User: What surface does this nanobody cover on its target, bacterial peptidyl-tRNA hydrolase?

Target: MQSKFPSFNDIDIIIALGNPGSEYAHTYHNAGALFVRFLRESSFATPPAIESLGVFMNVSGPAVKKILKKDGVKPERMLLVHDDVDIPVGEYKLSFGSGAAGHHGVESTIETLGTKDFWRLRIGIAKTIETHEGTFIKLKADTYVLKHISQADNTLLQGAFEKAAEQLNA

Starting nanobody: EVQLVESGGRLVRTGGSLRLSCAASGSISSTYDMGWFRQAPGKEREVVALIDAGSGTTWHADFVKGRFTISRDNAKNTVYLQMNSLKPEDTAVYYCAAIDDDSRKAYWGQGTQVTVSS

Predicted complex (target, then binder):
Amino acid sequence: MQSKFPSFNDIDIIIALGNPGSEYAHTYHNAGALFVRFLRESSFATPPAIESLGVFMNVSGPAVKKILKKDGVKPERMLLVHDDVDIPVGEYKLSFGSGAAGHHGVESTIETLGTKDFWRLRIGIAKTIETHEGTFIKLKADTYVLKHISQADNTLLQGAFEKAAEQLNA
Amino acid sequence: EVQLVESGGRLVRTGGSLRLSCAASGSISSTYDMGWFRQAPGKEREVVALIDAGSGTTWHADFVKGRFTISRDNAKNTVYLQMNSLKPEDTAVYYCAAIDDDSRKAYWGQGTQVTVSS
Repeated sequence: MQSKFPSFNDIDIIIALGNPGSEYAHTYHNAGALFVRFLRESSFATPPAIESLGVFMNVSGPAVKKILKKDGVKPERMLLVHDDVDIPVGEYKLSFGSGAAGHHGVESTIETLGTKDFWRLRIGIAKTIETHEGTFIKLKADTYVLKHISQADNTLLQGAFEKAAEQLNA
Repeated sequence: EVQLVESGGRLVRTGGSLRLSCAASGSISSTYDMGWFRQAPGKEREVVALIDAGSGTTWHADFVKGRFTISRDNAKNTVYLQMNSLKPEDTAVYYCAAIDDDSRKAYWGQGTQVTVSS
């Protein structure tokens, strides 16, 4: 069957990007880790999923490479899960072979593996605020990616996690 | 409900300095991120500087880096923008905002005009 997007059956390992430690666990930059936690608390049958690499975001690549070598997994069979500042909170995208777009963990991974040929689940974290004239201002990522996820945004993220998991479970 | 009143905007020469003030009704220091935004005629409103509600961590846009500094005085319930080495491209209406991160709502002041002459 020809498919534009992967299912769990096309994936040998799920790896989340995020910063280690409880102080970062519920931050926007750790949205990928929160998705893996969501999967573990769900009834979905998934491939093995790594919630934390135990390293800071900018040195994720070496940790990913070690896991892929240990488990004999080709990059094309990995699903890398991370936050994305260009996708609105509550939305997600599945991508193959896309550039890092300034995401330090994805940059580290591409550099270390020497390829961008792997699947990514990109969890939207883009935020806007409305002016009193009704226009919208997109907030710069570095103003909020390490902030605690707001209650309103957490609700939207849970919805995105459900939809993404359902799509992958096809 | 938060009410914000900006002050301090005026005409200054290139290279000059100016301090903007934003007085808030009620306590804002632990509830709202505070920020300065600016809008030049025909351009979109853009973020200049932010200060985090709880931590007080500051952020400054690259185009003002090293020239502008956001700060707050919790006792006076006031946020400041110190503007140094002003350039003509800094000419804009400057707005203070109180941002409720949880609701995504922002409360805005009426704005104060800063004009930088050659």

Reply: It covers strands bearing the target's I129 and I137, helical stretches with T143 and D153, and loops carrying K127 and K147. Numbering is sequential along each chain rather than by an antibody scheme, so any residue beyond 118 is the target's. Every structure here, and every gain, loss or tie, is computed rather than measured.

User: Each candidate is compared with the working design, the best so far. Is binding up, down or flat after I99L in CDR3?

Reply: Flat, as predicted, so I99 stays. Both isomers rest against the target's I129, suggesting that either shape suits this hydrophobic spot. The binder's D102 loses a hydrogen bond to the A152 backbone at no evident cost.

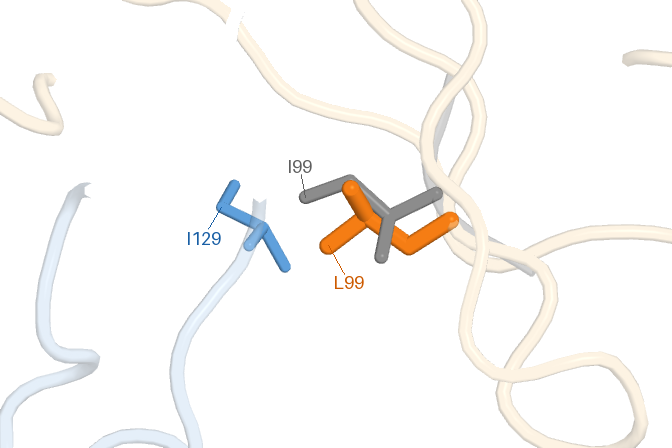
I99L beside target I129, with the old side chain gray, the new one orange and the target blue. In every panel, a dashed line is a polar contact in that particular model; the text follows the consensus of the predictions, so the two can differ.

User: Could R104K, also in CDR3, cost the binder some grip?

Reply: No, the modelled grip stays as before. Lysine keeps the positive charge and the salt bridge that arginine makes with the target's D153. The working design retains R104.

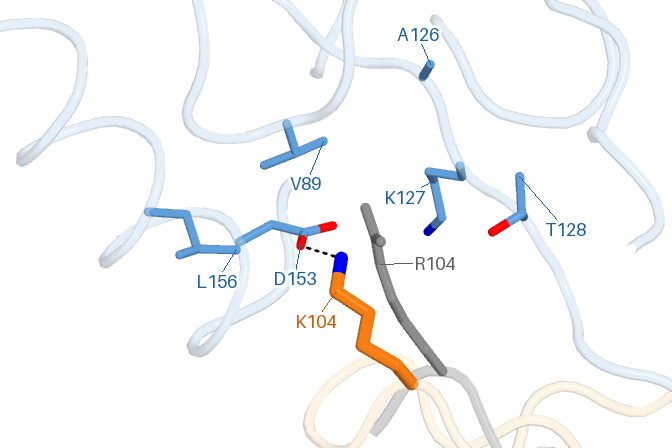
R104K among target residues including K127, D153 and L156.

User: Does A106S in CDR3 sacrifice binding strength?

Reply: No, predicted strength improves, and A106S is carried forward. Alanine only grazes the target's E130, whereas serine, with its added hydroxyl, hydrogen-bonds to that residue's backbone. The binder's R104 also settles against A152, while D102 loses its bond there. The new contacts plausibly help in this particular design.

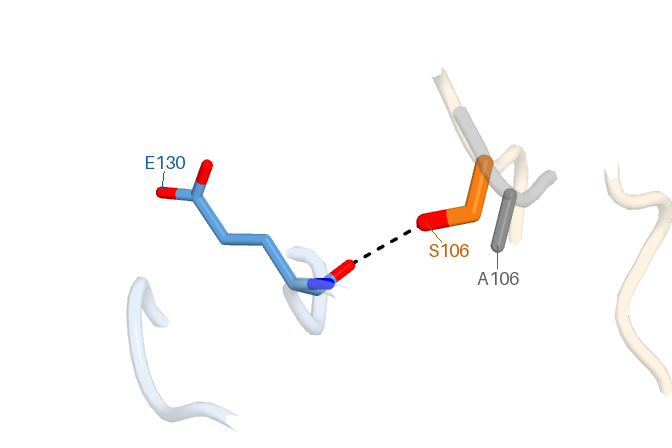
A106S beside target E130.

User: Up, down or flat after D52L in CDR2 together with S106G?

Reply: Down in the prediction, so neither is kept. Leucine cannot make aspartate's salt bridge to the target's K147, and glycine gives up the hydrogen bond to E130. Either loss could be responsible.

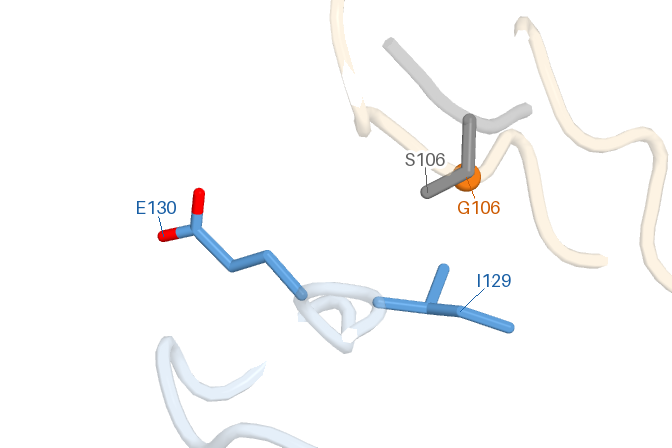
S106G beside target I129 and E130.

User: Could W59F in CDR2 with D101I in CDR3 loosen the grip?

Reply: Yes, the expected grip loosens sharply, and the candidate is dropped. In the working design, W59 lies against the target's D142 and T143 and hydrogen-bonds to D142, while D101 pairs with K127. Neither new side chain can make those polar links, but the candidate has no reliable placement to show which substitution matters.

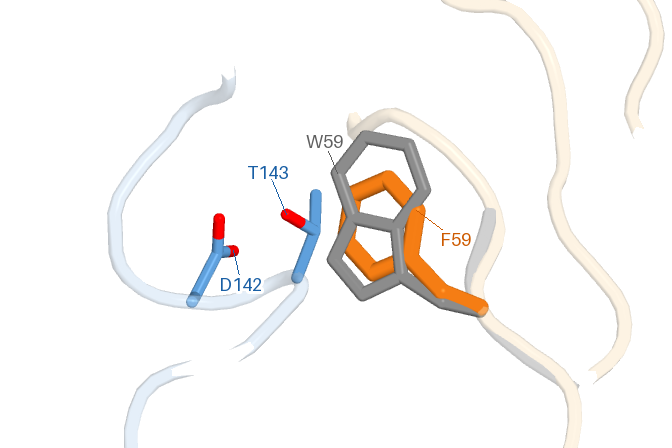
W59F, overlaid on the earlier design's pose, near target D142 and T143.

User: Does pairing Y32D in CDR1 with L50Q in CDR2 sacrifice strength?

Reply: No, computed strength improves greatly, and this becomes the working design. Y32 has no consistent partner, but aspartate forms a salt bridge with the target's K147. Where leucine simply leans on T143, glutamine hydrogen-bonds to it and to the K140 backbone, and fits against L139 and K140. The binder's D33 also gains a bridge to K127, although R45 loses its bridge to E133 and W59 its bond to D142. Both substitutions appear to satisfy polar groups on the target, and this candidate cannot divide the credit.

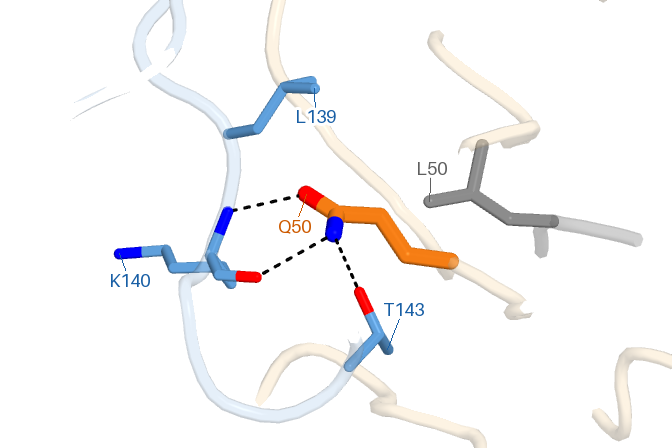
L50Q with target L139, K140 and T143.

User: Is binding up, down or flat with D102S in CDR3?

Reply: Flat, by the estimate, so D102 stays. Either side chain merely brushes the target's A152, which probably leaves the charge little to do.

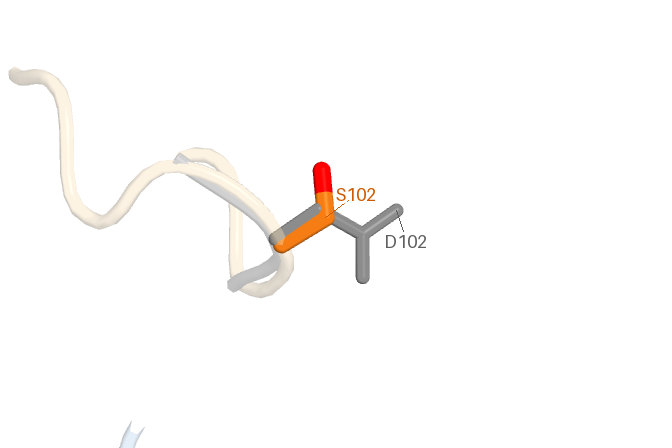
D102S, with no target residue close enough to be drawn.

User: Could A98G, D102Y and S106R, all in CDR3, cost some grip?

Reply: Yes, the predicted grip is far looser, and none is adopted. A98 and D102 hardly reach the target, whereas S106 sits against I129 and bonds to the E130 backbone. A bulky arginine might not fit there, but with several changes and no trustworthy arrangement of the complex, that is a guess.

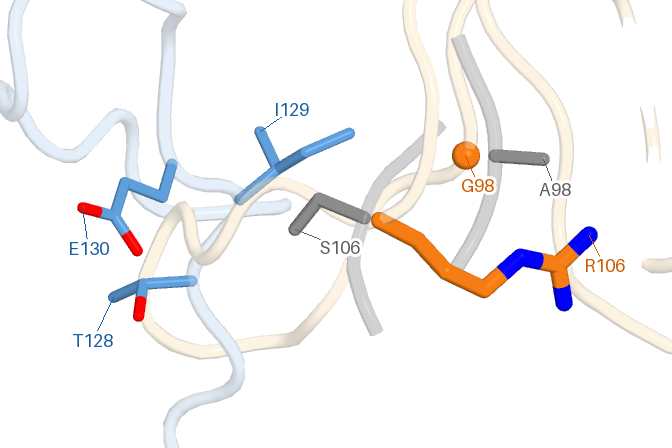
S106R and A98G, overlaid on the earlier design's pose, near target T128, I129 and E130.

User: Does S55D in CDR2 give up binding strength?

Reply: Yes, modelled strength falls, so S55 stays. Serine has no stable contact, and aspartate only skims the target's K147. Meanwhile the binder's D33 loses its bridge to K147, and D52 its contact with T143. Another acid may disturb those already gathered around that lysine.

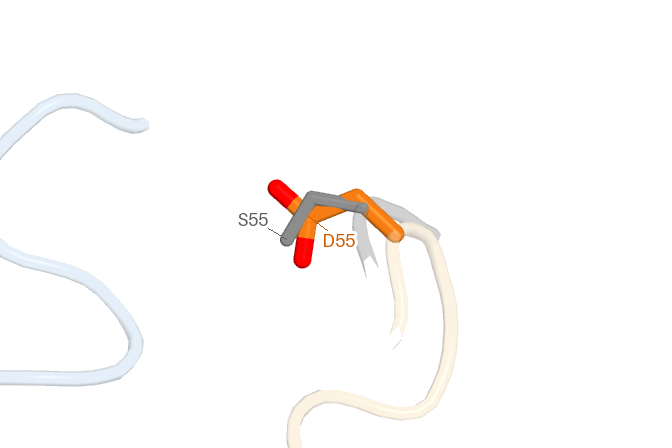
S55D, with no target residue near enough to appear.

User: Up, down or flat for A98G with S106T?

Reply: Flat in the computation, leaving the working design unchanged. Position 98 still grazes the target's I129. Threonine keeps serine's contact with I129 but lacks the hydrogen bond to E130, and the binder's R45 regains its bridge to E133. The E130 bond may be dispensable here, or its loss may be offset.

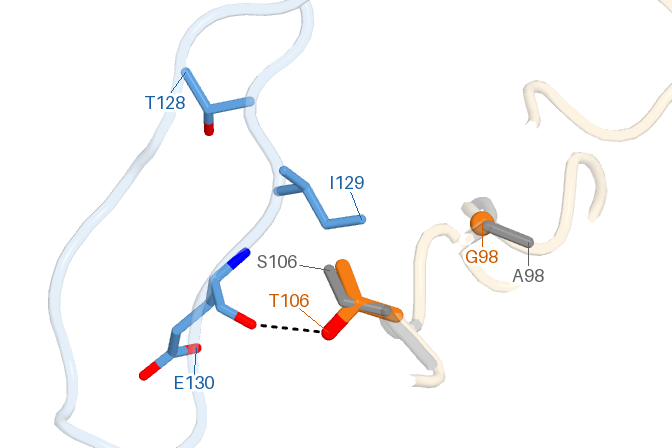
S106T and A98G near target T128, I129 and E130.

User: Could D32K in CDR1, with D52Q and T58S in CDR2, weaken the hold?

Reply: Yes, the predicted hold is much weaker, and the candidate is set aside. Positions 32 and 52 both lose their salt bridges to the target's K147: lysine finds no lasting partner, while glutamine still lies against T143 and K147. Position 58 remains marginal to T143, and the binder's D33 loses its bridge to K127. Removing acids and adding a positive charge opposite lysines is the likely problem, though no substitution is isolated.

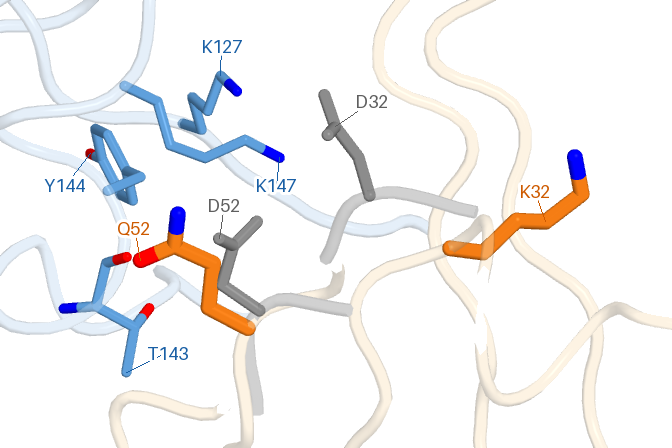
D52Q and D32K with target K127, T143, Y144 and K147.

User: Do I51H and W59Q in CDR2, plus D101Y, sacrifice strength?

Reply: Yes, a great deal of expected strength is lost, so none is kept. I51 scarcely meets the target, but W59 covers K140 and D142, and D101 pairs with K127 and touches S150. Losing the broad ring or the charge could matter, although the candidate cannot be positioned reliably enough to tell.

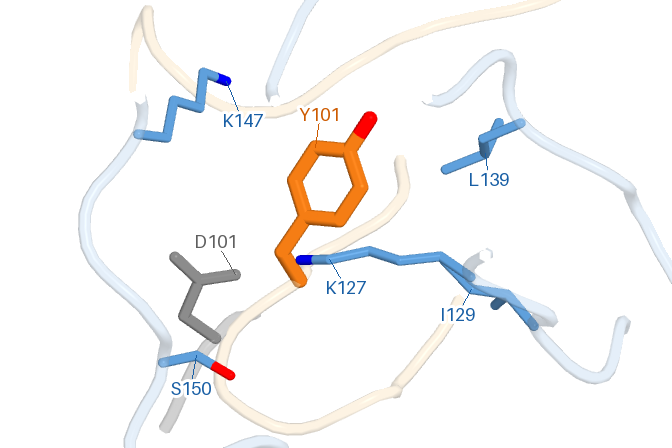
D101Y among target residues including K127, K147 and S150.

User: Is binding up, down or flat after reverting with Q50L and S106A?

Reply: Far down, as modelled, so Q50 and S106 remain. Leucine touches the target's T143 but loses glutamine's hydrogen bonds and its contacts with L139 and K140. Alanine stays against I129 without bonding to E130. Since the threonine candidate tolerates losing that bond, position 50 is the stronger suspect.

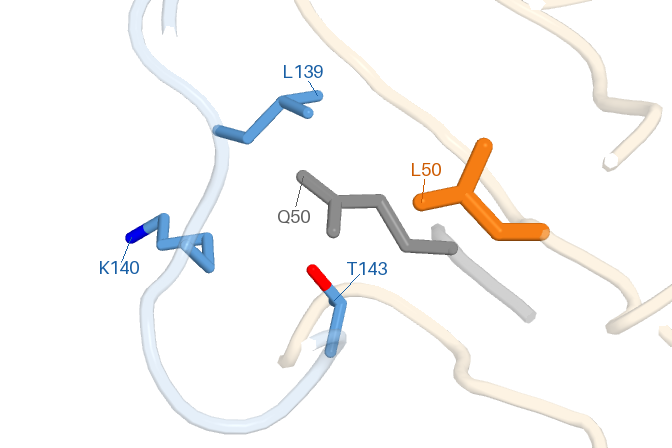
Q50L with target L139, K140 and T143.

User: Could D33Q in CDR1, with I99T and K105G in CDR3, cost some grip?

Reply: No, the computed grip tightens, and all three enter the working design. Position 33 trades salt bridges with the target's K127 and K147 for contact with L139 and Y144 and a hydrogen bond to T143, while the binder's D32 now bridges both lysines. Threonine at 99 keeps I129 but lets go of L139, and position 105 has no regular contact before or after. Positions 32 and 33 may now divide the work better, but the gain belongs to the set.

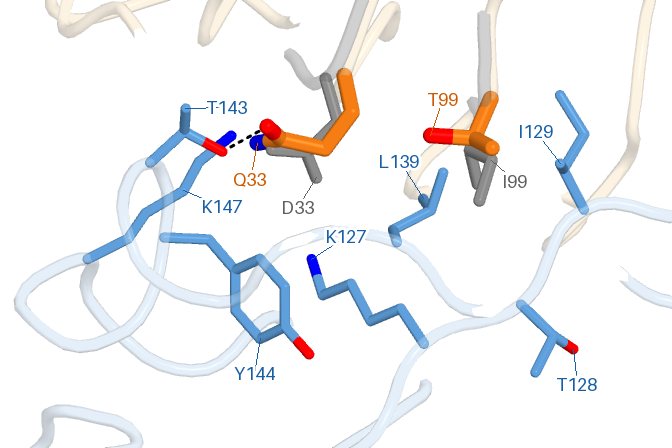
D33Q and I99T among target residues including I129, L139, T143 and Y144.

User: Does Q50L on its own sacrifice strength?

Reply: Yes, predicted strength drops steeply, and Q50 stays. Glutamine nestles against the target's L139, K140 and T143, bonding to T143 and the K140 backbone. With leucine, no dependable binding arrangement emerges. This isolates position 50 and suggests that its amide supplies something a hydrocarbon of similar size cannot.

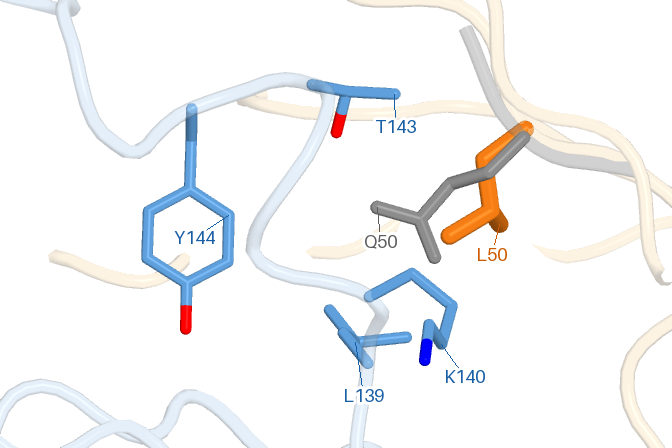
Q50L, overlaid on the earlier design's pose, near target L139, K140, T143 and Y144.

User: Up, down or flat with S106A alone?

Reply: Flat in the prediction, and the working design keeps serine. Alanine still meets the target's I129 but loses the contact and hydrogen bond with E130. Serine's early benefit therefore seems to depend on context, perhaps fading once other polar contacts hold the binder.

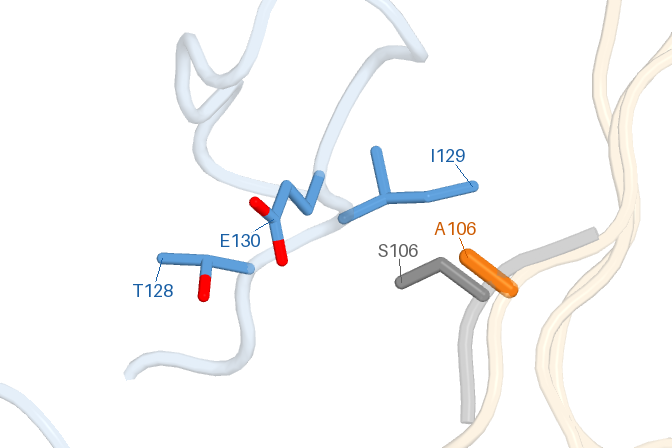
S106A near target T128, I129 and E130.

User: Could Q50R with T99M loosen the grip?

Reply: Yes, the modelled grip loosens severely, and neither is kept. Arginine may be too long for glutamine's bonding site, and it brings positive charge near the target's K140. Methionine also adds bulk where threonine meets I129. Without a credible structure for this candidate, the cause stays uncertain.

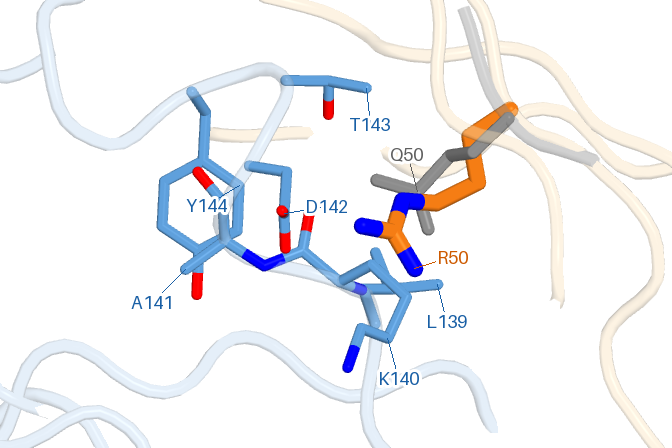
Q50R, overlaid on the earlier design's pose, near target residues including L139, K140 and T143.

User: Which design comes out best overall?

Reply: The working design carrying Y32D, D33Q, L50Q, I99T, K105G and A106S. It is predicted to bind far better than the start, with a confidently modelled interface.

Its sequence: EVQLVESGGRLVRTGGSLRLSCAASGSISSTDQMGWFRQAPGKEREVVAQIDAGSGTTWHADFVKGRFTISRDNAKNTVYLQMNSLKPEDTAVYYCAATDDDSRGSYWGQGTQVTVSS

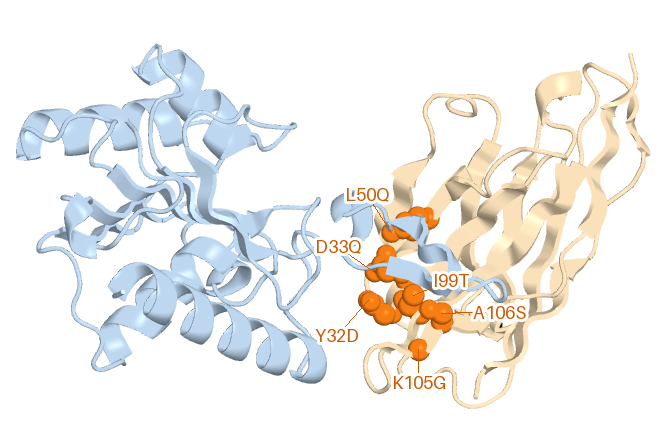
The whole final complex, with the target pale blue, the binder pale orange and side chains that differ from the start as orange spheres.

User: What does this target want from a binder?

Reply: Most clearly, the predictions favor glutamine at binder position 50, hydrogen-bonding to the target's T143 and K140 backbone. From combined substitutions, they also favor acids at 32 and 52 facing the target's K127 and K147 patch, and a neutral amide at 33 reaching T143.

The binder's framework residues F37, R45 and W108 cover the strands around I129 and I137, though no candidate varies them. W59 lies over K140 and D142, and either arginine or lysine at 104 serves D153. Position 106 accepts small side chains, with serine helping in one setting, while 99 accommodates isoleucine, leucine or threonine.

The predictions disfavor leucine at 50 and an extra acid at 55. They also disfavor combinations that strip the acids at 32 or 52, put arginine at 50 or 106, or replace W59 and D101 together.